Side-chain changes in a nanobody against isopentenyl-diphosphate Delta-isomerase

The starting design is a 120-residue nanobody modelled against a loop and a nearby strand of isopentenyl-diphosphate Delta-isomerase from Actinomycetes. All structures and changes in binding described here are predictions, not measurements.

Target: MSHHDGENEGTSADSGYDDFVILLDDDGNHIGTAPRATVHSQHTPRHLAFSCHVLDVGGRVLVTRRALTKVAWPGVWTNTCCGHPRVGETIIDAAVRRTHQELGLDLDPRRMRVVLPDFSYRATDSGGIVEDEFCPVVVARLSLPEELVELNPDPDEVEEVAWVGWQDMYDLARSMPALLSPWAVEQMLEFGPDLPVVR

Starting nanobody: EVQLVESGGGLVQPGGSLTLSCAASGFTVSSYVMAWYRQAPGKKRELVAGVTLSGEDYYMDSVKGRFTISRDNAKNSVYLQMNSLRAEDTAVYYCAARGKGGPILSPPYWGQGTLVTVSS

Here is the predicted structure of the unmutated complex.
């Protein structure tokens, strides 16, 4: 895919390669772009994102704790990976790219599906930072049990990781939502207690 | 002290067989996820075969049907039977162990490696 080729070549500051987000109007139409570094504030405009949930062969989901250095929701437990598609990038390709960058994990697009294509949310964290996102939700299934999955988390993105049974994640979201990011709670409640099917 | 010592590597012709052994000390192999990895020159280390705590075996696609991982709990050892060897199986083979109770990001314990060369 052309949007995965070497755009971040020759620099040590890989964060620059996610520099732009796609801005949306109230109807979801692309109306422009904005630098990612400055888009999140008390006045965050609506923009395109994705969320991804990665399952091992046995149906355990990989959850992450956001790095303490993240601007929005620092230190909060959440789904596997979130990010912002680039112009011309599909939701699946964005999930593959960011999961590799944040976790060193290489997803197979043939084992991925957009499960909640119309998910959106608006939330404000404890520091007053707003997210306002149209955010299709992807599920990916690995071919290995979590015990044999190698990860290489980027410490600027991910503080901790854990593998959690799907039912346990759903029960956590339902009974103790304060322990998770608001979008992960809403996504788990929309999925329900049964493991999503990925063909 | 945790130690993993691989043996059994060597030079073998294509189509031949080798058995790799991994002797463990400082822990009980049945309490760990045990795996064999390999690293060919110029390539990243890759998982070859693994056995979970529940005893389920997993293999990379290119070795399925040719390689078999096994444990001998009495000898506290793990083996890799390699049959129908091909030139692309040439690599340094490493035994690895990951304990149940450690932090999730803790690196596995590694052996020193044993070289397998498949050459005509």
């Amino acid at each position: 895919m052309s949007h995965h080729d070497g755009e971040n070549e020759g620099t040590s500051a890989d964060s620059g390669y996610d520099d732009f987000v796609i801005l949306l109007d109230d109807d979801g139409n692309h109306i422009g772009t904005a630098p990612r570094a400055t888009v999140h504030s008390q006045h965050t405009p609506r923009h395109l994102a994705f969320s991804c949930h990665v399952l091992d062969v046995g149906g355990r989901v990989l959850v992450t704790r956001r790095a303490l250095t993240k601007v929005a929701w620092p230190g909060v437990w959440t789904n596997t990976c979130c990010g912002h598609p680039r112009v011309g990038e599909t939701i699946i390709d964005a999930a593959v790219r960011r999961t590799h960058q944040e976790l060193g994990l290489d997803l197979d697009p043939r084992r991925m599906r957009v499960v909640l294509p119309d998910f959106s949310y608006r939330a404000t964290d404890s520091g007053g930072i707003v997210e306002d996102e149209f955010c299709p939700v992807v599920v990916a299934r690995l071919s290995l049990p979590e015990e044999l999955v190698e990860l290489n988390p980027d410490p600027d993105e991910v503080e901790e990781v854990a593998w959690v049974g799907w039912q346990d994640m759903y029960d956590l979201a339902r009974s103790m939502p304060a322990l998770l990011s608001p979008w992960a709670v809403e996504q788990m409640l929309e999925f329900g207690p049964d493991l999503p099917v990925v063909r | 002290e945790v130690q993993l010592v691989e043996s059994g590597g060597g030079l073998v012709q294509p189509g031949g067989s080798l058995t790799l052994s991994c002797a463990a000390s400082g822990f009980t192999v049945s309490s760990y996820v045990m795996a064999w990895y390999r690293q060919a020159p110029g390539k990243k280390r890759e998982l070859v075969a693994g056995v979970t705590l529940s005893g389920e075996d997993y293999y990379m696609d290119s070795v399925k049907g040719r390689f078999t991982i096994s444990r001998d709990n009495a000898k506290n050892s793990v083996y890799l039977q390699m049959n129908s060897l091909r030139a692309e199986d040439t690599a340094v083979y490493y035994c690895a162990a990951r304990g149940k109770g450690g932090p999730i990001l803790s690196p596995p314990y590694w052996g020193q490696g044993t070289l397998v060369t498949v050459s005509s």

Numbering is sequential along each chain, with no antibody scheme. The nanobody's L47, T52 and Y58 cover a hydrophobic patch formed by target V57, L144, P145 and L148. Nearby, its V33 rests on target E147, its Y37 hydrogen-bonds to target E150, and its CDR3 residue I104 reaches target V161. Every change is in the nanobody, and each variant is compared with the parent sequence, meaning the best design so far.

V33Y with Y58L is predicted to impair binding severely. Leucine offers less surface than the ring that spans target V57, P145 and L148, while tyrosine adds bulk beside target E147. Either could be responsible, but the variant cannot be placed reliably, so its contacts are unknown.

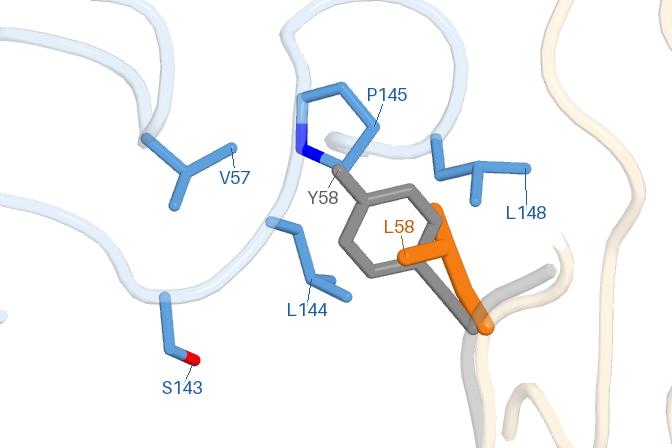
Y58L overlaid on the parent pose near target V57, P145 and L148, with the old side chain gray, the new one orange and target residues blue. Throughout, dashed lines are the polar contacts of just the one model drawn; the description keeps to bonds found in a majority of the models.

A35V with G50A scores far below the parent sequence. Both original residues only graze target L148, and enlarging them leaves no dependable binding arrangement. There may be less room here than such light contact suggests.

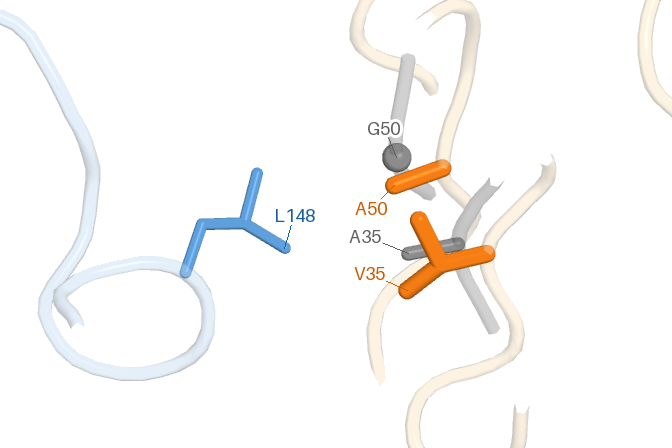
G50A and A35V beside target L148.

A35M with T52R is strongly disfavored by the calculation. No convincing complex forms. Plausibly, methionine crowds target L148, or the charged arginine suits target P145 less well than the compact threonine does.

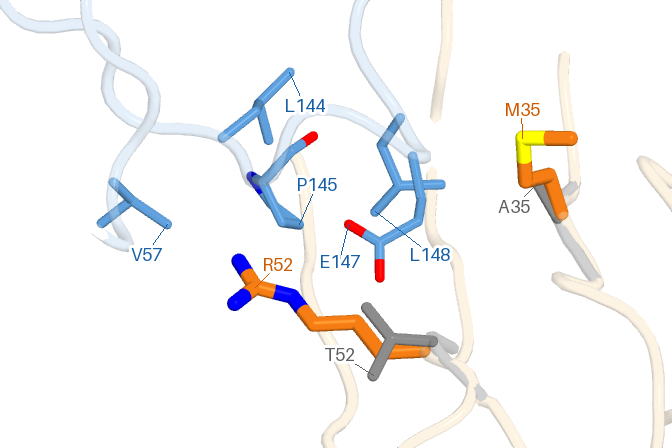
T52R and A35M overlaid on the parent pose near target P145, E147 and L148.

Together, T52I, P103L and L105F are predicted to improve binding. Isoleucine keeps threonine's branched shape without the hydroxyl and extends its contact from target P145 to E147 and L148. In CDR3, two positions that had no steady partner engage: L103 brushes target V161 and A162, and F105 lies against target L151 and V161. The added nonpolar contact probably outweighs the loss of nanobody Y37's hydrogen bond and packing with target E150, though no single change can be credited. All three enter the parent sequence.

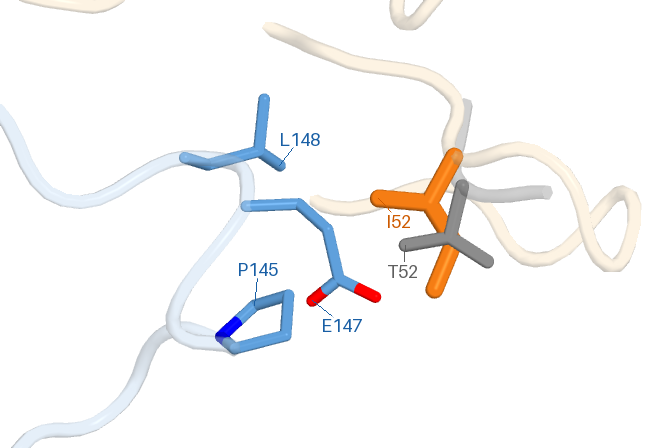
T52I with target P145, E147 and L148.

The variant carrying I52T, R98Q and F105L is predicted to bind much worse. It reverses two of those hydrophobic gains and replaces an arginine that hydrogen-bonds to the backbone of target E147. Without a reliable structure, their effects cannot be separated.

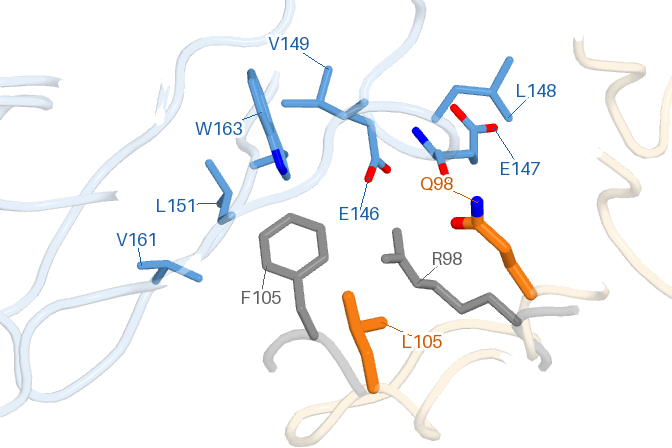
F105L and R98Q near target E147, L151 and V161.

Combining G50T, R98K and F105Y scores far below the parent sequence, and the placement becomes uncertain. Threonine adds bulk by target L148, lysine may miss arginine's backbone hydrogen bond, and tyrosine brings a hydroxyl toward target L151 and V161.

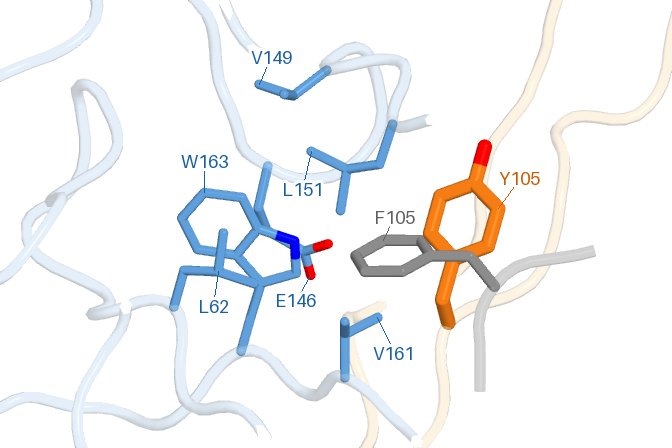
F105Y near target E146, L151 and V161.

The calculation strongly disfavors G50I, I52R and Y58I together. It finds no trustworthy pose, perhaps because the CDR2 surface covering target L144, P145 and L148 gains bulk and charge while losing its aromatic ring.

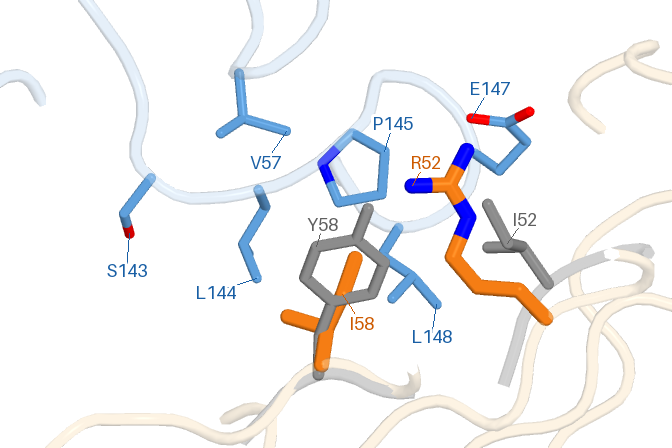
Y58I and I52R overlaid on the parent pose by target L144, P145 and L148.

G50F with I104D is predicted to impair binding greatly. The new contacts are unresolved, but phenylalanine may crowd target L148, and aspartate puts a negative charge where isoleucine skims target E160 and V161, inviting repulsion from the glutamate.

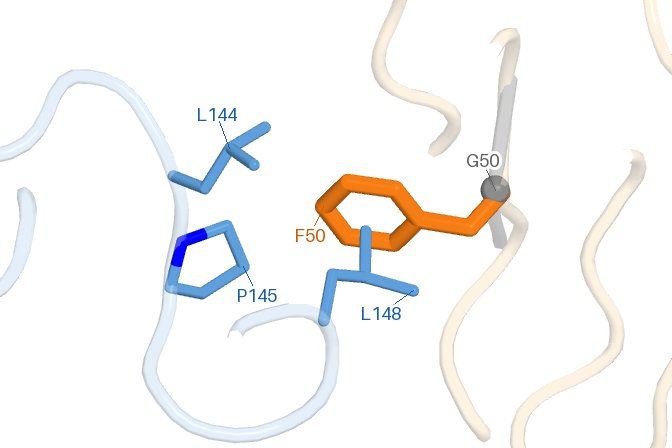
G50F overlaid on the parent pose near target L144, P145 and L148.

With I52R and F105V, the nanobody is predicted to bind far worse and has no well-defined position. A likely reading is that both hydrophobic contacts suffer, through charge near target P145 and L148 and a shorter reach toward target L151 and V161.

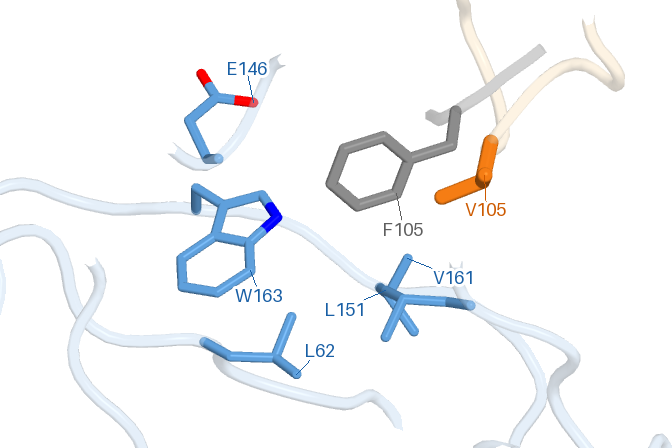
F105V overlaid on the parent pose near target L151, V161 and W163.

V33F with I104N scores far below the parent sequence. Valine contacts both target E147 and L148, whereas the larger phenylalanine keeps only E147. Asparagine grazes target E160 and V161 much as isoleucine does, and nanobody K44 loses a salt bridge to target D106. A bigger side chain does not necessarily cover more of the target.

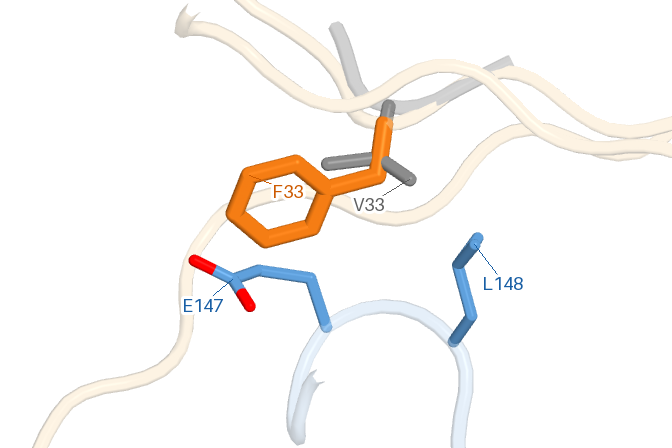
V33F beside target E147 and L148.

G50F, I104Y and F105Y together are heavily disfavored. F50 does settle against target L144, P145 and L148, but the nanobody shifts and neither new tyrosine holds a steady contact. Despite some new packing elsewhere, nanobody K44 loses target D106 and nanobody I52 loses target E147. Filling the space at position 50 may come at the expense of the overall fit.

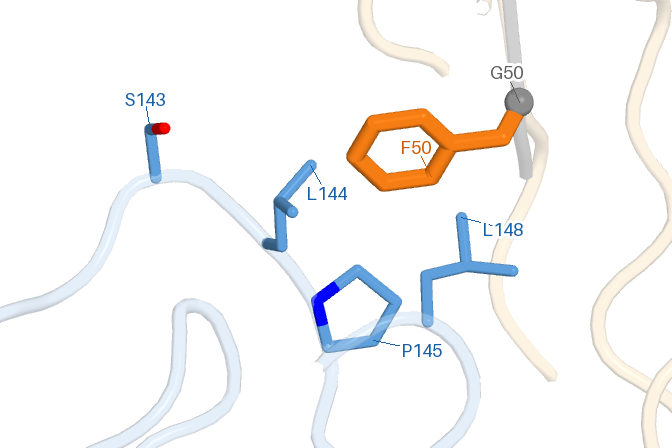
G50F near target L144, P145 and L148, with the parent overlaid on the variant's pose.

I52V, Y58G and R98L are predicted to impair binding sharply. They trim one hydrophobic contact, delete the ring over target L144, P145 and L148, and remove the side chain bonded to target E147. Those combined losses could explain why no credible complex emerges.

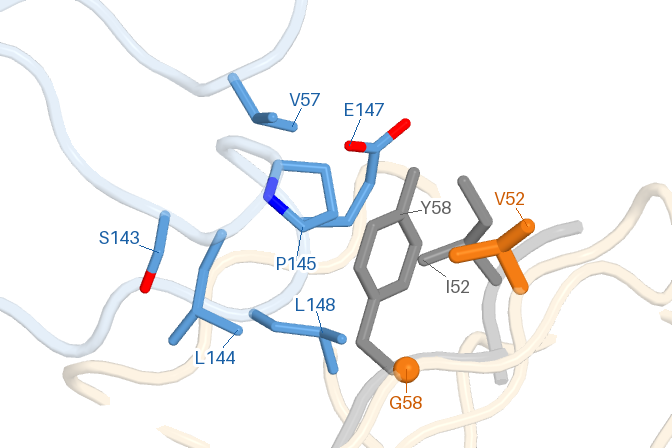
Y58G and I52V overlaid on the parent pose by target P145, E147 and L148.

A variant with G50W, I104H and F105I scores far below the parent sequence. Its geometry is uncertain, but tryptophan is probably hard to accommodate beside target L148, and CDR3 gives up its ring against target L151 and V161.

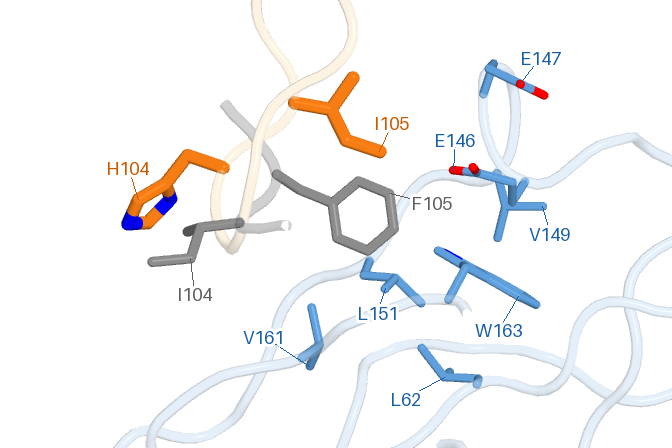
F105I and I104H near target L151, V161 and W163.

R98I, F105Y and P107V together are favored by the calculation. I98 exchanges the backbone hydrogen bond for light contact with target E147 and L148. The ring at 105 moves from target L151 and V161 to E146 and E147, a polar setting that may suit tyrosine. V107 has no steady partner. Elsewhere, nanobody L47, L103 and I104 gain packing against target L148, W77 and V161 respectively, while the K44 salt bridge is lost. F105Y also appears in two disfavored variants, so its value may depend on the accompanying changes. All three join the parent sequence.

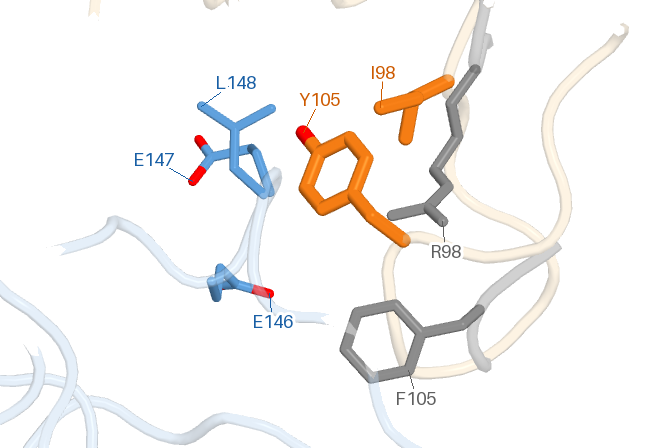
F105Y and R98I near target E146, E147 and L148, with the parent overlaid on the variant's pose.

With D57T and G99R, the nanobody is predicted to bind better. Neither position touches the target steadily before or after, so contacts do not explain this. A more positive net charge might suit the acidic surface. Both changes are carried forward.

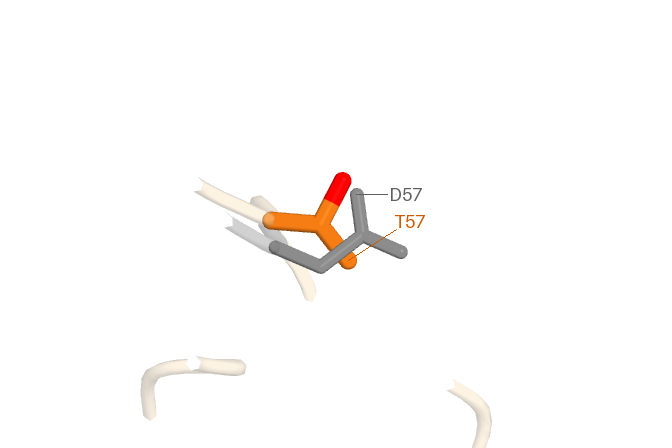
D57T, with no target residue close enough to be drawn.

I98R with Y105L scores below the parent sequence. R98 regains its hydrogen bond to the target E147 backbone, and position 105 leaves target E146 and E147 for V161. Nanobody V33 picks up target L148, and nanobody K100 forms a salt bridge to target E146 but approaches the like-charged target R60. Meanwhile, the packing recently gained by nanobody L47, L103 and I104 disappears, which may cost more than the polar bonds return.

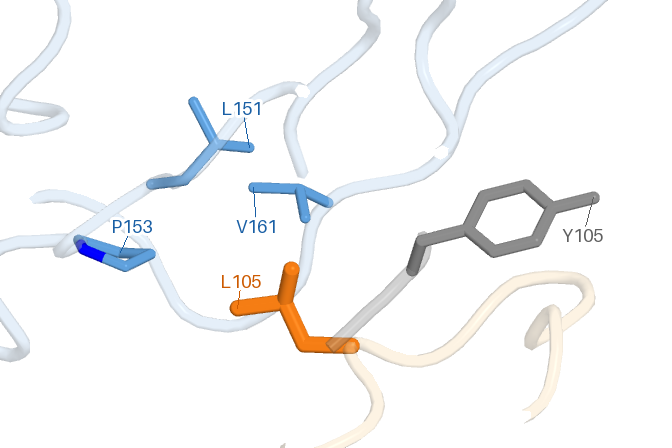
Y105L near target L151, P153 and V161, with the parent overlaid on the variant's pose.

The best design therefore carries T52I, D57T, R98I, G99R, P103L, L105Y and P107V. Its interface is modelled with confidence, and it is predicted to bind far better than the starting design.

Final nanobody: EVQLVESGGGLVQPGGSLTLSCAASGFTVSSYVMAWYRQAPGKKRELVAGVILSGETYYMDSVKGRFTISRDNAKNSVYLQMNSLRAEDTAVYYCAAIRKGGLIYSVPYWGQGTLVTVSS

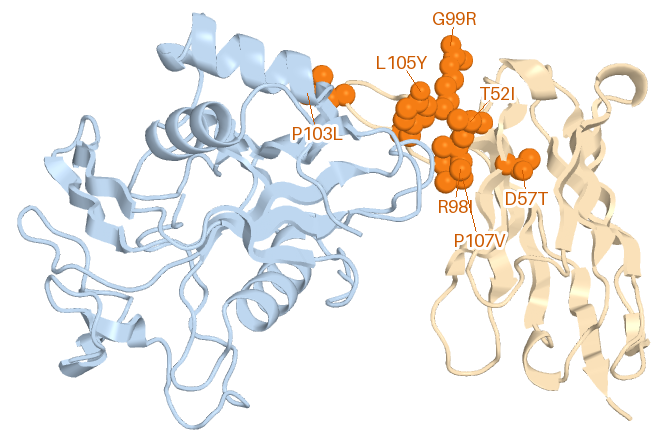
The final complex, with the target pale blue, the nanobody pale orange and side chains that differ from the start as orange spheres.

The predictions favor hydrophobic cover for the target's L144 to L148 loop, supplied by the nanobody's aliphatic V33, L47 and I52 and the aromatic Y58. In CDR3 they favor nonpolar L103 against target W77 and A162, I104 against target V161, and Y105 along target E146 and E147. Nanobody R45 adds a salt bridge to target E150, although individual polar bonds appear expendable when packing improves. Extra positive charge may help outside the direct contacts.

The predictions argue against enlarging nanobody V33, A35 or G50, putting arginine at 52, removing the ring at 58, or making 104 more polar. Each of those changes comes only in combination with others, so these are recurring patterns rather than isolated effects.